# Side-chain swaps in a nanobody against a DnaA C-terminal domain protein

Our target is a chromosomal replication initiator DnaA C-terminal domain-containing protein from Flavobacteriaceae: MKKLIITTISELLGFDGNEIFLKSRKQKYVFARQMSFYYLRNELFWTQIKIGELFDVDHATVIFGIKSFKTRLEIYNEDKIIYLKFKAVLKHGKIDEKELLSAFIIKNKRYLSENLKNYLTAAL

Our starting binder is this nanobody: QVQLVESGGGLVQAGGSLRLSCAASGISISNFPMAWYRQDPGKQRALVARIYLAGGTKYDDSVKGRFTISRDNAKNTVHLQMNSLKPEDTAVYYCNAYSRVRELDYWGQGTQVTVSS

Numbering is sequential along each chain, with no antibody scheme. Every structure and binding outcome here is computed, and none comes from an assay.

The site centres on a target helix carrying Thr7, Glu11, Leu12 and Leu13. The nanobody's CDR2 loop meets this helix backbone to backbone, while CDR3 hydrogen-bonds to Glu11. CDR1 reaches a second target patch at Lys94, Ile95 and Glu97. We compare each candidate with the incumbent, the best design so far, and keep a swap only if it does better.

1. We begin with Arg102→Leu in CDR3, where the arginine grazes target Gly93. The swap likely disfavors complex formation. Leucine finds no lasting contact, and binder Asn31 stops packing against target Ile95. This peripheral spot may offer little to a hydrophobic side chain.

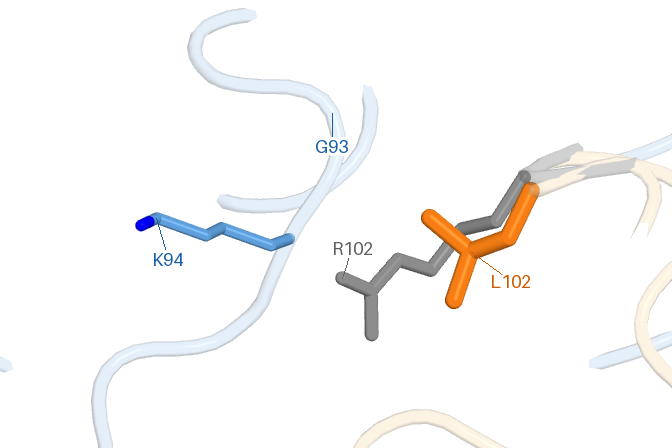
Arg102→Leu beside target Gly93 and Lys94, with the old side chain gray, the new one orange and target residues blue. Here and below, any dashes link polar atoms that lie close in one sampled model; the description keeps to bonds found in a majority of the models.

2. Asn31→Asp changes a CDR1 residue that rests against target Lys94 and Ile95 and hydrogen-bonds to the Ile95 backbone. Predicted affinity roughly equals the incumbent's. Aspartate loses those contacts, but binder Glu103 gains a salt bridge to target Lys94, which may compensate.

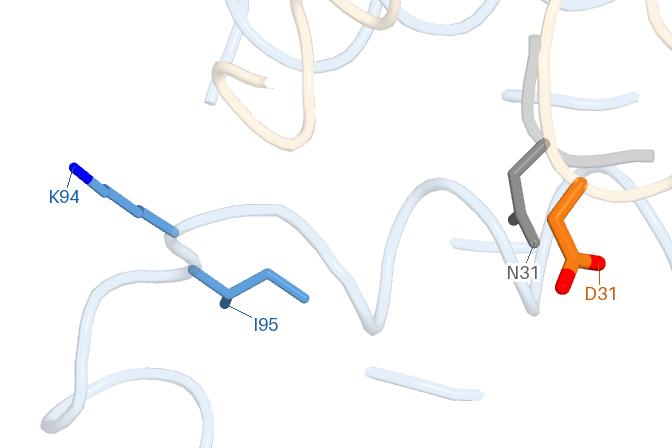
Asn31→Asp with target Lys94 and Ile95.

3. Arg102→Met returns to the arginine that brushes target Gly93. Modelled affinity declines. Methionine keeps that faint contact, but binder Asn31 again loses its packing against target Ile95. With both hydrophobic replacements falling short, charge or polarity may matter here.

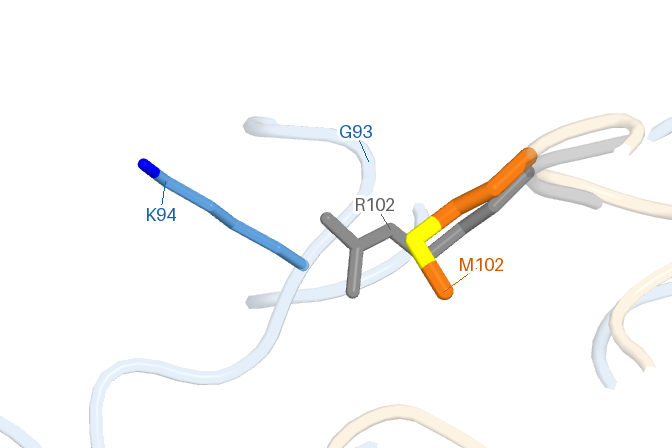
Arg102→Met with target Gly93 and Lys94.

4. Ile29→Val shortens a CDR1 residue with no persistent target contact. This likely weakens the complex. Valine makes none either, so the contacts leave the result unexplained.

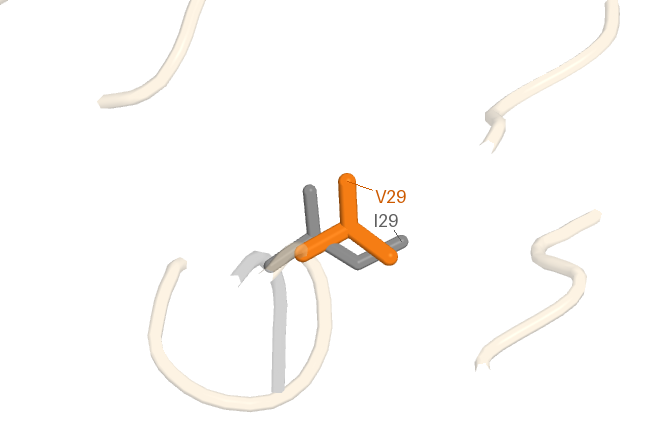
Ile29→Val, with no target residue close enough to draw.

5. Gly56→Ala adds a methyl group in CDR2, where glycine has no stable contact with the target. Predicted affinity exceeds the incumbent's, so we keep the swap. Alanine lightly touches target Leu13, while binder Tyr52 stops packing there. The methyl may add a little hydrophobic contact or steady the loop.

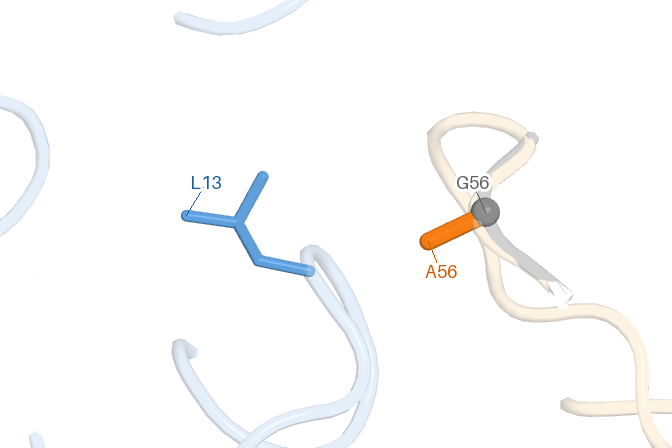
Gly56→Ala with target Leu13.

6. Ala54→Asn alters a CDR2 residue that nestles against target Leu12 and shares a backbone hydrogen bond with it. Computed affinity falls sharply. Asparagine keeps both contacts and even reaches target Leu13. Burying a larger, polar amide among leucines plausibly costs more than the added contact returns.

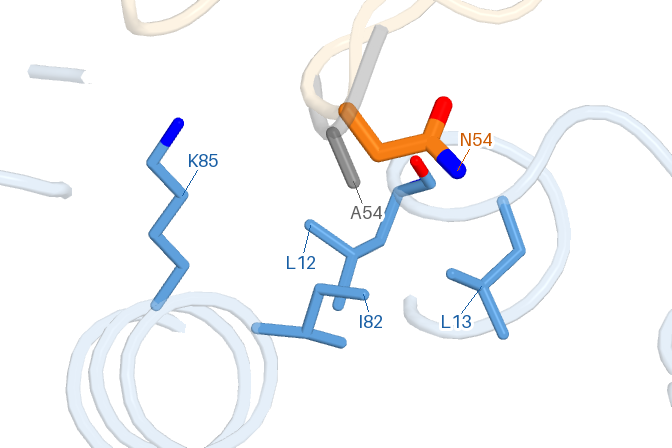
Ala54→Asn with target Leu12, Leu13, Ile82 and Lys85.

7. Ser99→Thr takes us to CDR3, where serine hydrogen-bonds to target Glu11. The swap likely favors complex formation, and it joins Ala56 in the incumbent. Threonine preserves the bond, while binder Val101 gives up its contacts with target Glu11 and settles against Gly93. The extra methyl may nudge the loop into a better position.

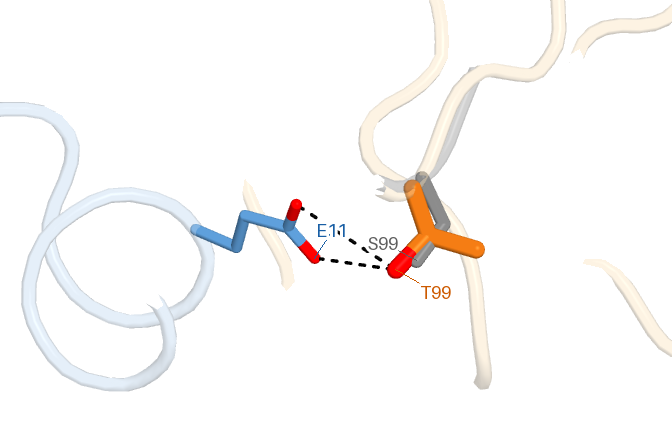
Ser99→Thr with target Glu11.

8. Pro33→Val replaces a CDR1 proline lying against target Glu11. Expected affinity is about level with the incumbent's. Valine makes the same contact, suggesting the ring is dispensable. Meanwhile, binder Arg100 gains contact with target Thr7, and binder Val101 leaves target Gly93.

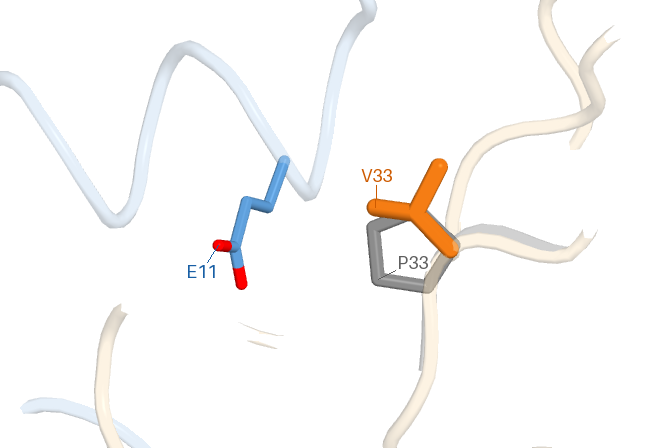
Pro33→Val with target Glu11.

9. Tyr52→Phe removes the hydroxyl from a CDR2 residue packed against target Glu11 and Gly14. Modelled affinity holds steady, so tyrosine stays. Phenylalanine keeps both contacts, which suggests the hydroxyl contributes little.

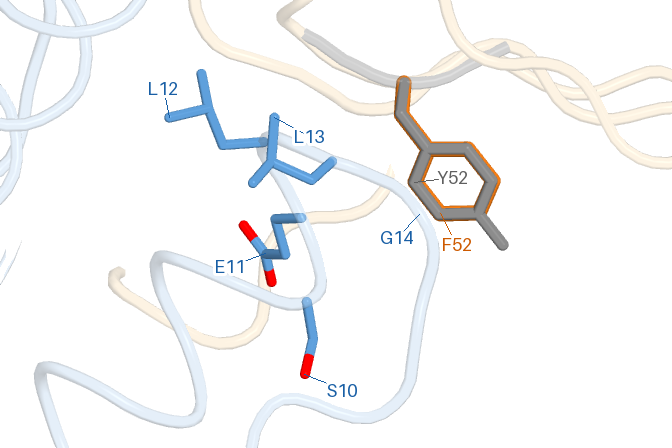
Tyr52→Phe with target Ser10 through Gly14.

10. Leu53→Asp changes a CDR2 residue that packs against target Glu11 and Leu12, its backbone hydrogen-bonding to the Glu11 backbone and to target Lys85. The swap is predicted to strongly disfavor complex formation. No reliable binding pose emerges. A carboxylate would plausibly be repelled by Glu11 and poorly matched to Leu12.

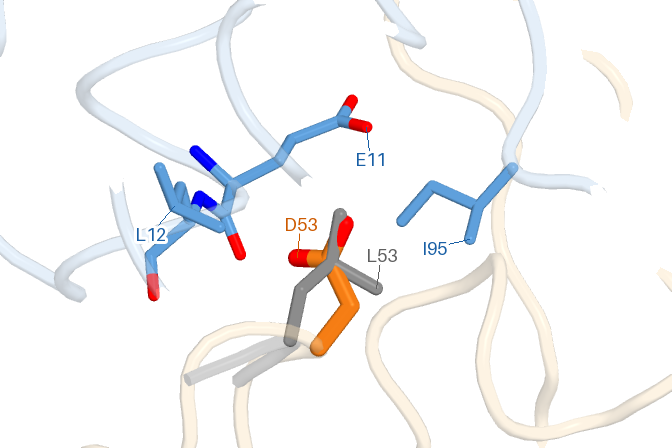
Leu53→Asp laid onto the earlier design's pose, with target Glu11, Leu12 and Ile95.

11. Tyr52→His puts a different ring where tyrosine meets target Glu11 and Gly14. Predicted affinity trails the incumbent's by a wide margin. The candidate cannot be placed with confidence, so we can only infer that histidine is too small or polar for this surface.

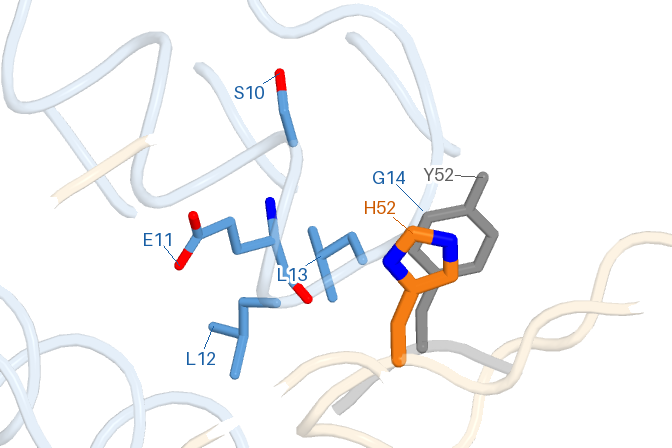
Tyr52→His with target Ser10 through Gly14.

12. Leu53→Tyr exchanges the leucine against target Glu11 and Leu12 for an aromatic residue. Computed affinity drops steeply. Yet tyrosine retains the old contacts, adds a hydrogen bond to Glu11 and reaches target Ile95. The contacts don't explain the loss, though the bulkier ring may strain the fit.

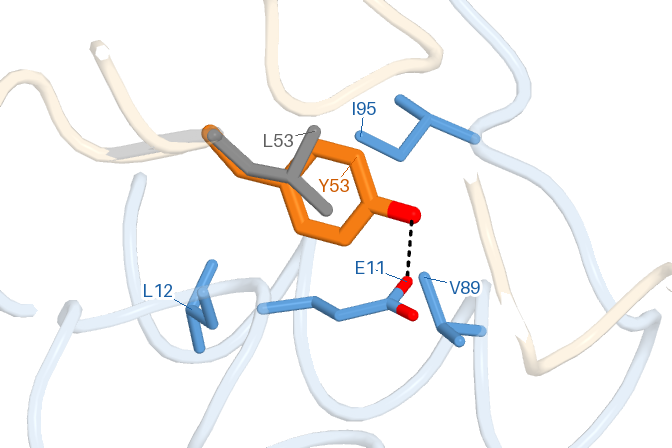
Leu53→Tyr with target Glu11, Leu12, Val89 and Ile95.

13. Asn31→Gly removes the CDR1 side chain that engages target Lys94 and Ile95. This likely works against complex formation. Glycine only skims Ile95, and the hydrogen bond is gone. Since aspartate lost these contacts without a net penalty, added loop flexibility may be part of the cost.

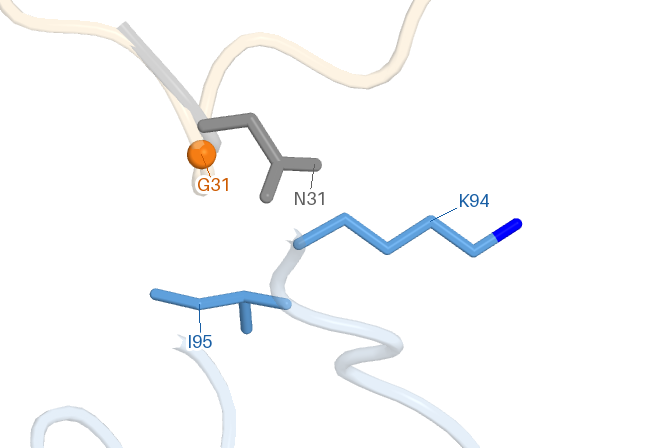
Asn31→Gly with target Lys94 and Ile95.

14. Tyr52→Ser trades the ring against target Glu11 and Gly14 for a short side chain with a hydroxyl. Expected affinity falls far below the incumbent's. There is no dependable pose to inspect, but serine presumably cannot cover the surface the ring did.

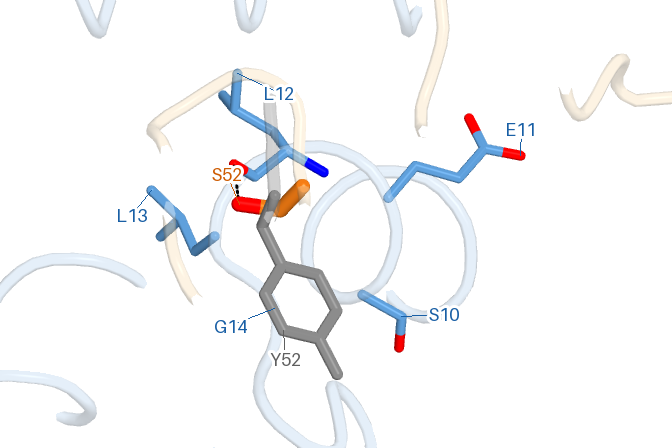
Tyr52→Ser with target Ser10 through Gly14.

15. Ile29→Val comes up again, now alongside binder Ala56 and Thr99, with the isoleucine still lacking a lasting target contact. Predicted affinity is essentially unchanged. Valine also stays off the target. New contacts elsewhere, including a hydrogen bond from binder Arg102 to the target Gly93 backbone, may offset the earlier cost.

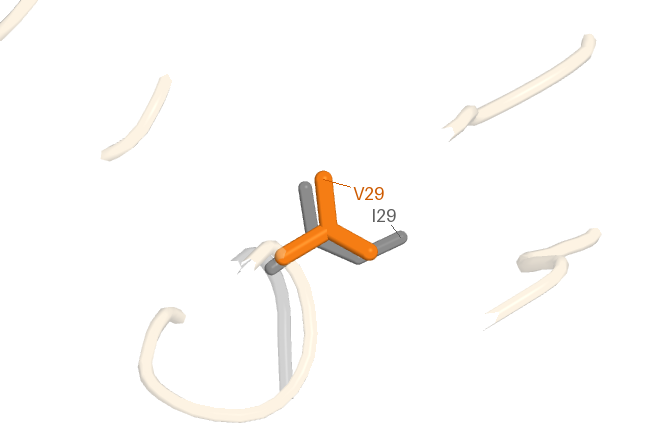
Ile29→Val, with no target residue near enough to show.

16. Asn31→Ser shortens the side chain that touches target Lys94 and Ile95 and bonds to the latter's backbone. The swap likely promotes complex formation, and we carry it forward. Serine keeps the hydrogen bond and the Lys94 contact but sheds the packing against Ile95. A compact hydroxyl may make that bond more comfortably than an amide.

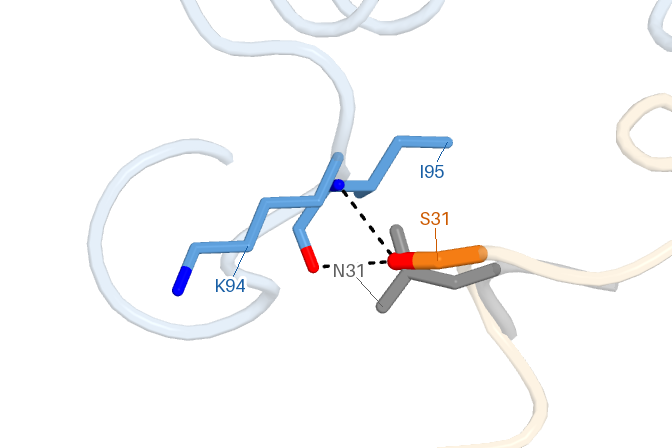
Asn31→Ser with target Lys94 and Ile95.

17. Tyr52→Leu puts a branched aliphatic side chain where the ring meets target Glu11 and Gly14. Modelled affinity lags far behind the incumbent's. The pose is too uncertain to read contacts from. Hydrophobicity alone seems insufficient, since only phenylalanine, with its flat six-membered ring, has matched tyrosine.

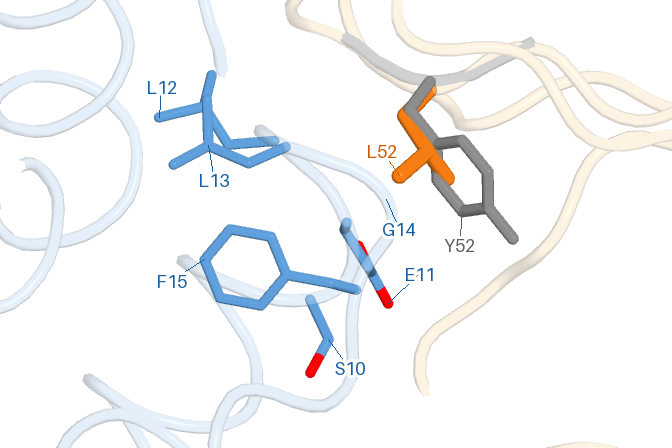
Tyr52→Leu laid onto the earlier design's pose, with target Ser10 through Phe15.

18. Pro33→Val revisits the proline against target Glu11, now with binder Ser31 nearby. Computed affinity stays about the same, so proline remains. Valine again preserves the contact, and binder Arg100 again picks up target Thr7. Either compact nonpolar residue appears to serve.

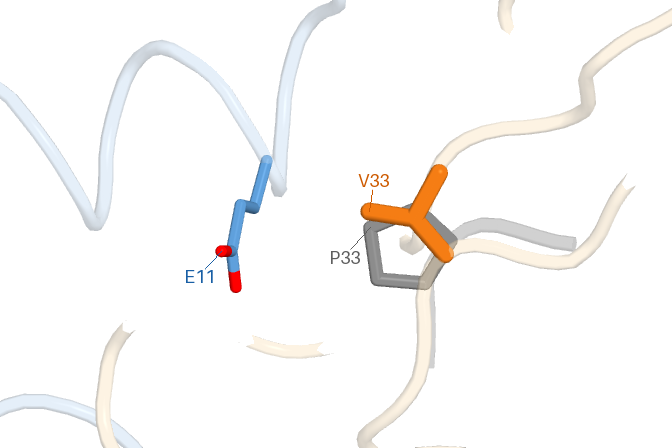
Pro33→Val beside target Glu11.

The best design overall carries Gly56→Ala, Ser99→Thr and Asn31→Ser, and it is predicted to bind far better than the start, with a confidently modelled interface. Here is its sequence: QVQLVESGGGLVQAGGSLRLSCAASGISISSFPMAWYRQDPGKQRALVARIYLAGATKYDDSVKGRFTISRDNAKNTVHLQMNSLKPEDTAVYYCNAYTRVRELDYWGQGTQVTVSS

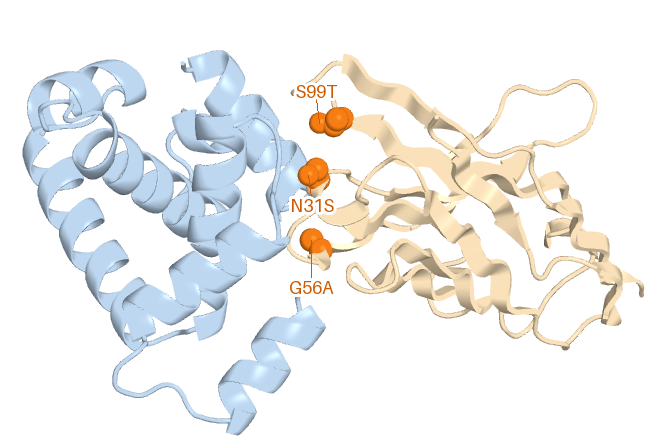
The whole final complex, with the target pale blue, the binder pale orange and side chains that differ from the start as orange spheres.

So what does this target want? The predictions favor a closely fitted CDR2 against target Glu11 through Gly14: tyrosine or phenylalanine at binder position 52, leucine at 53, and alanine at 54 and 56. Around that core they favor small hydroxyl side chains, with binder Thr99 bonding to target Glu11 and binder Ser31 to the target Ile95 backbone. Binder position 33 accepts proline or valine.

The predictions argue most strongly against losing the six-membered ring at binder position 52, placing an acid or a bulky aromatic at 53, or putting an amide at 54. They also discourage glycine at 31 and hydrophobic replacements for binder Arg102. On this surface, they reward small adjustments that preserve the core fit, and added contacts alone are no promise of better predicted binding.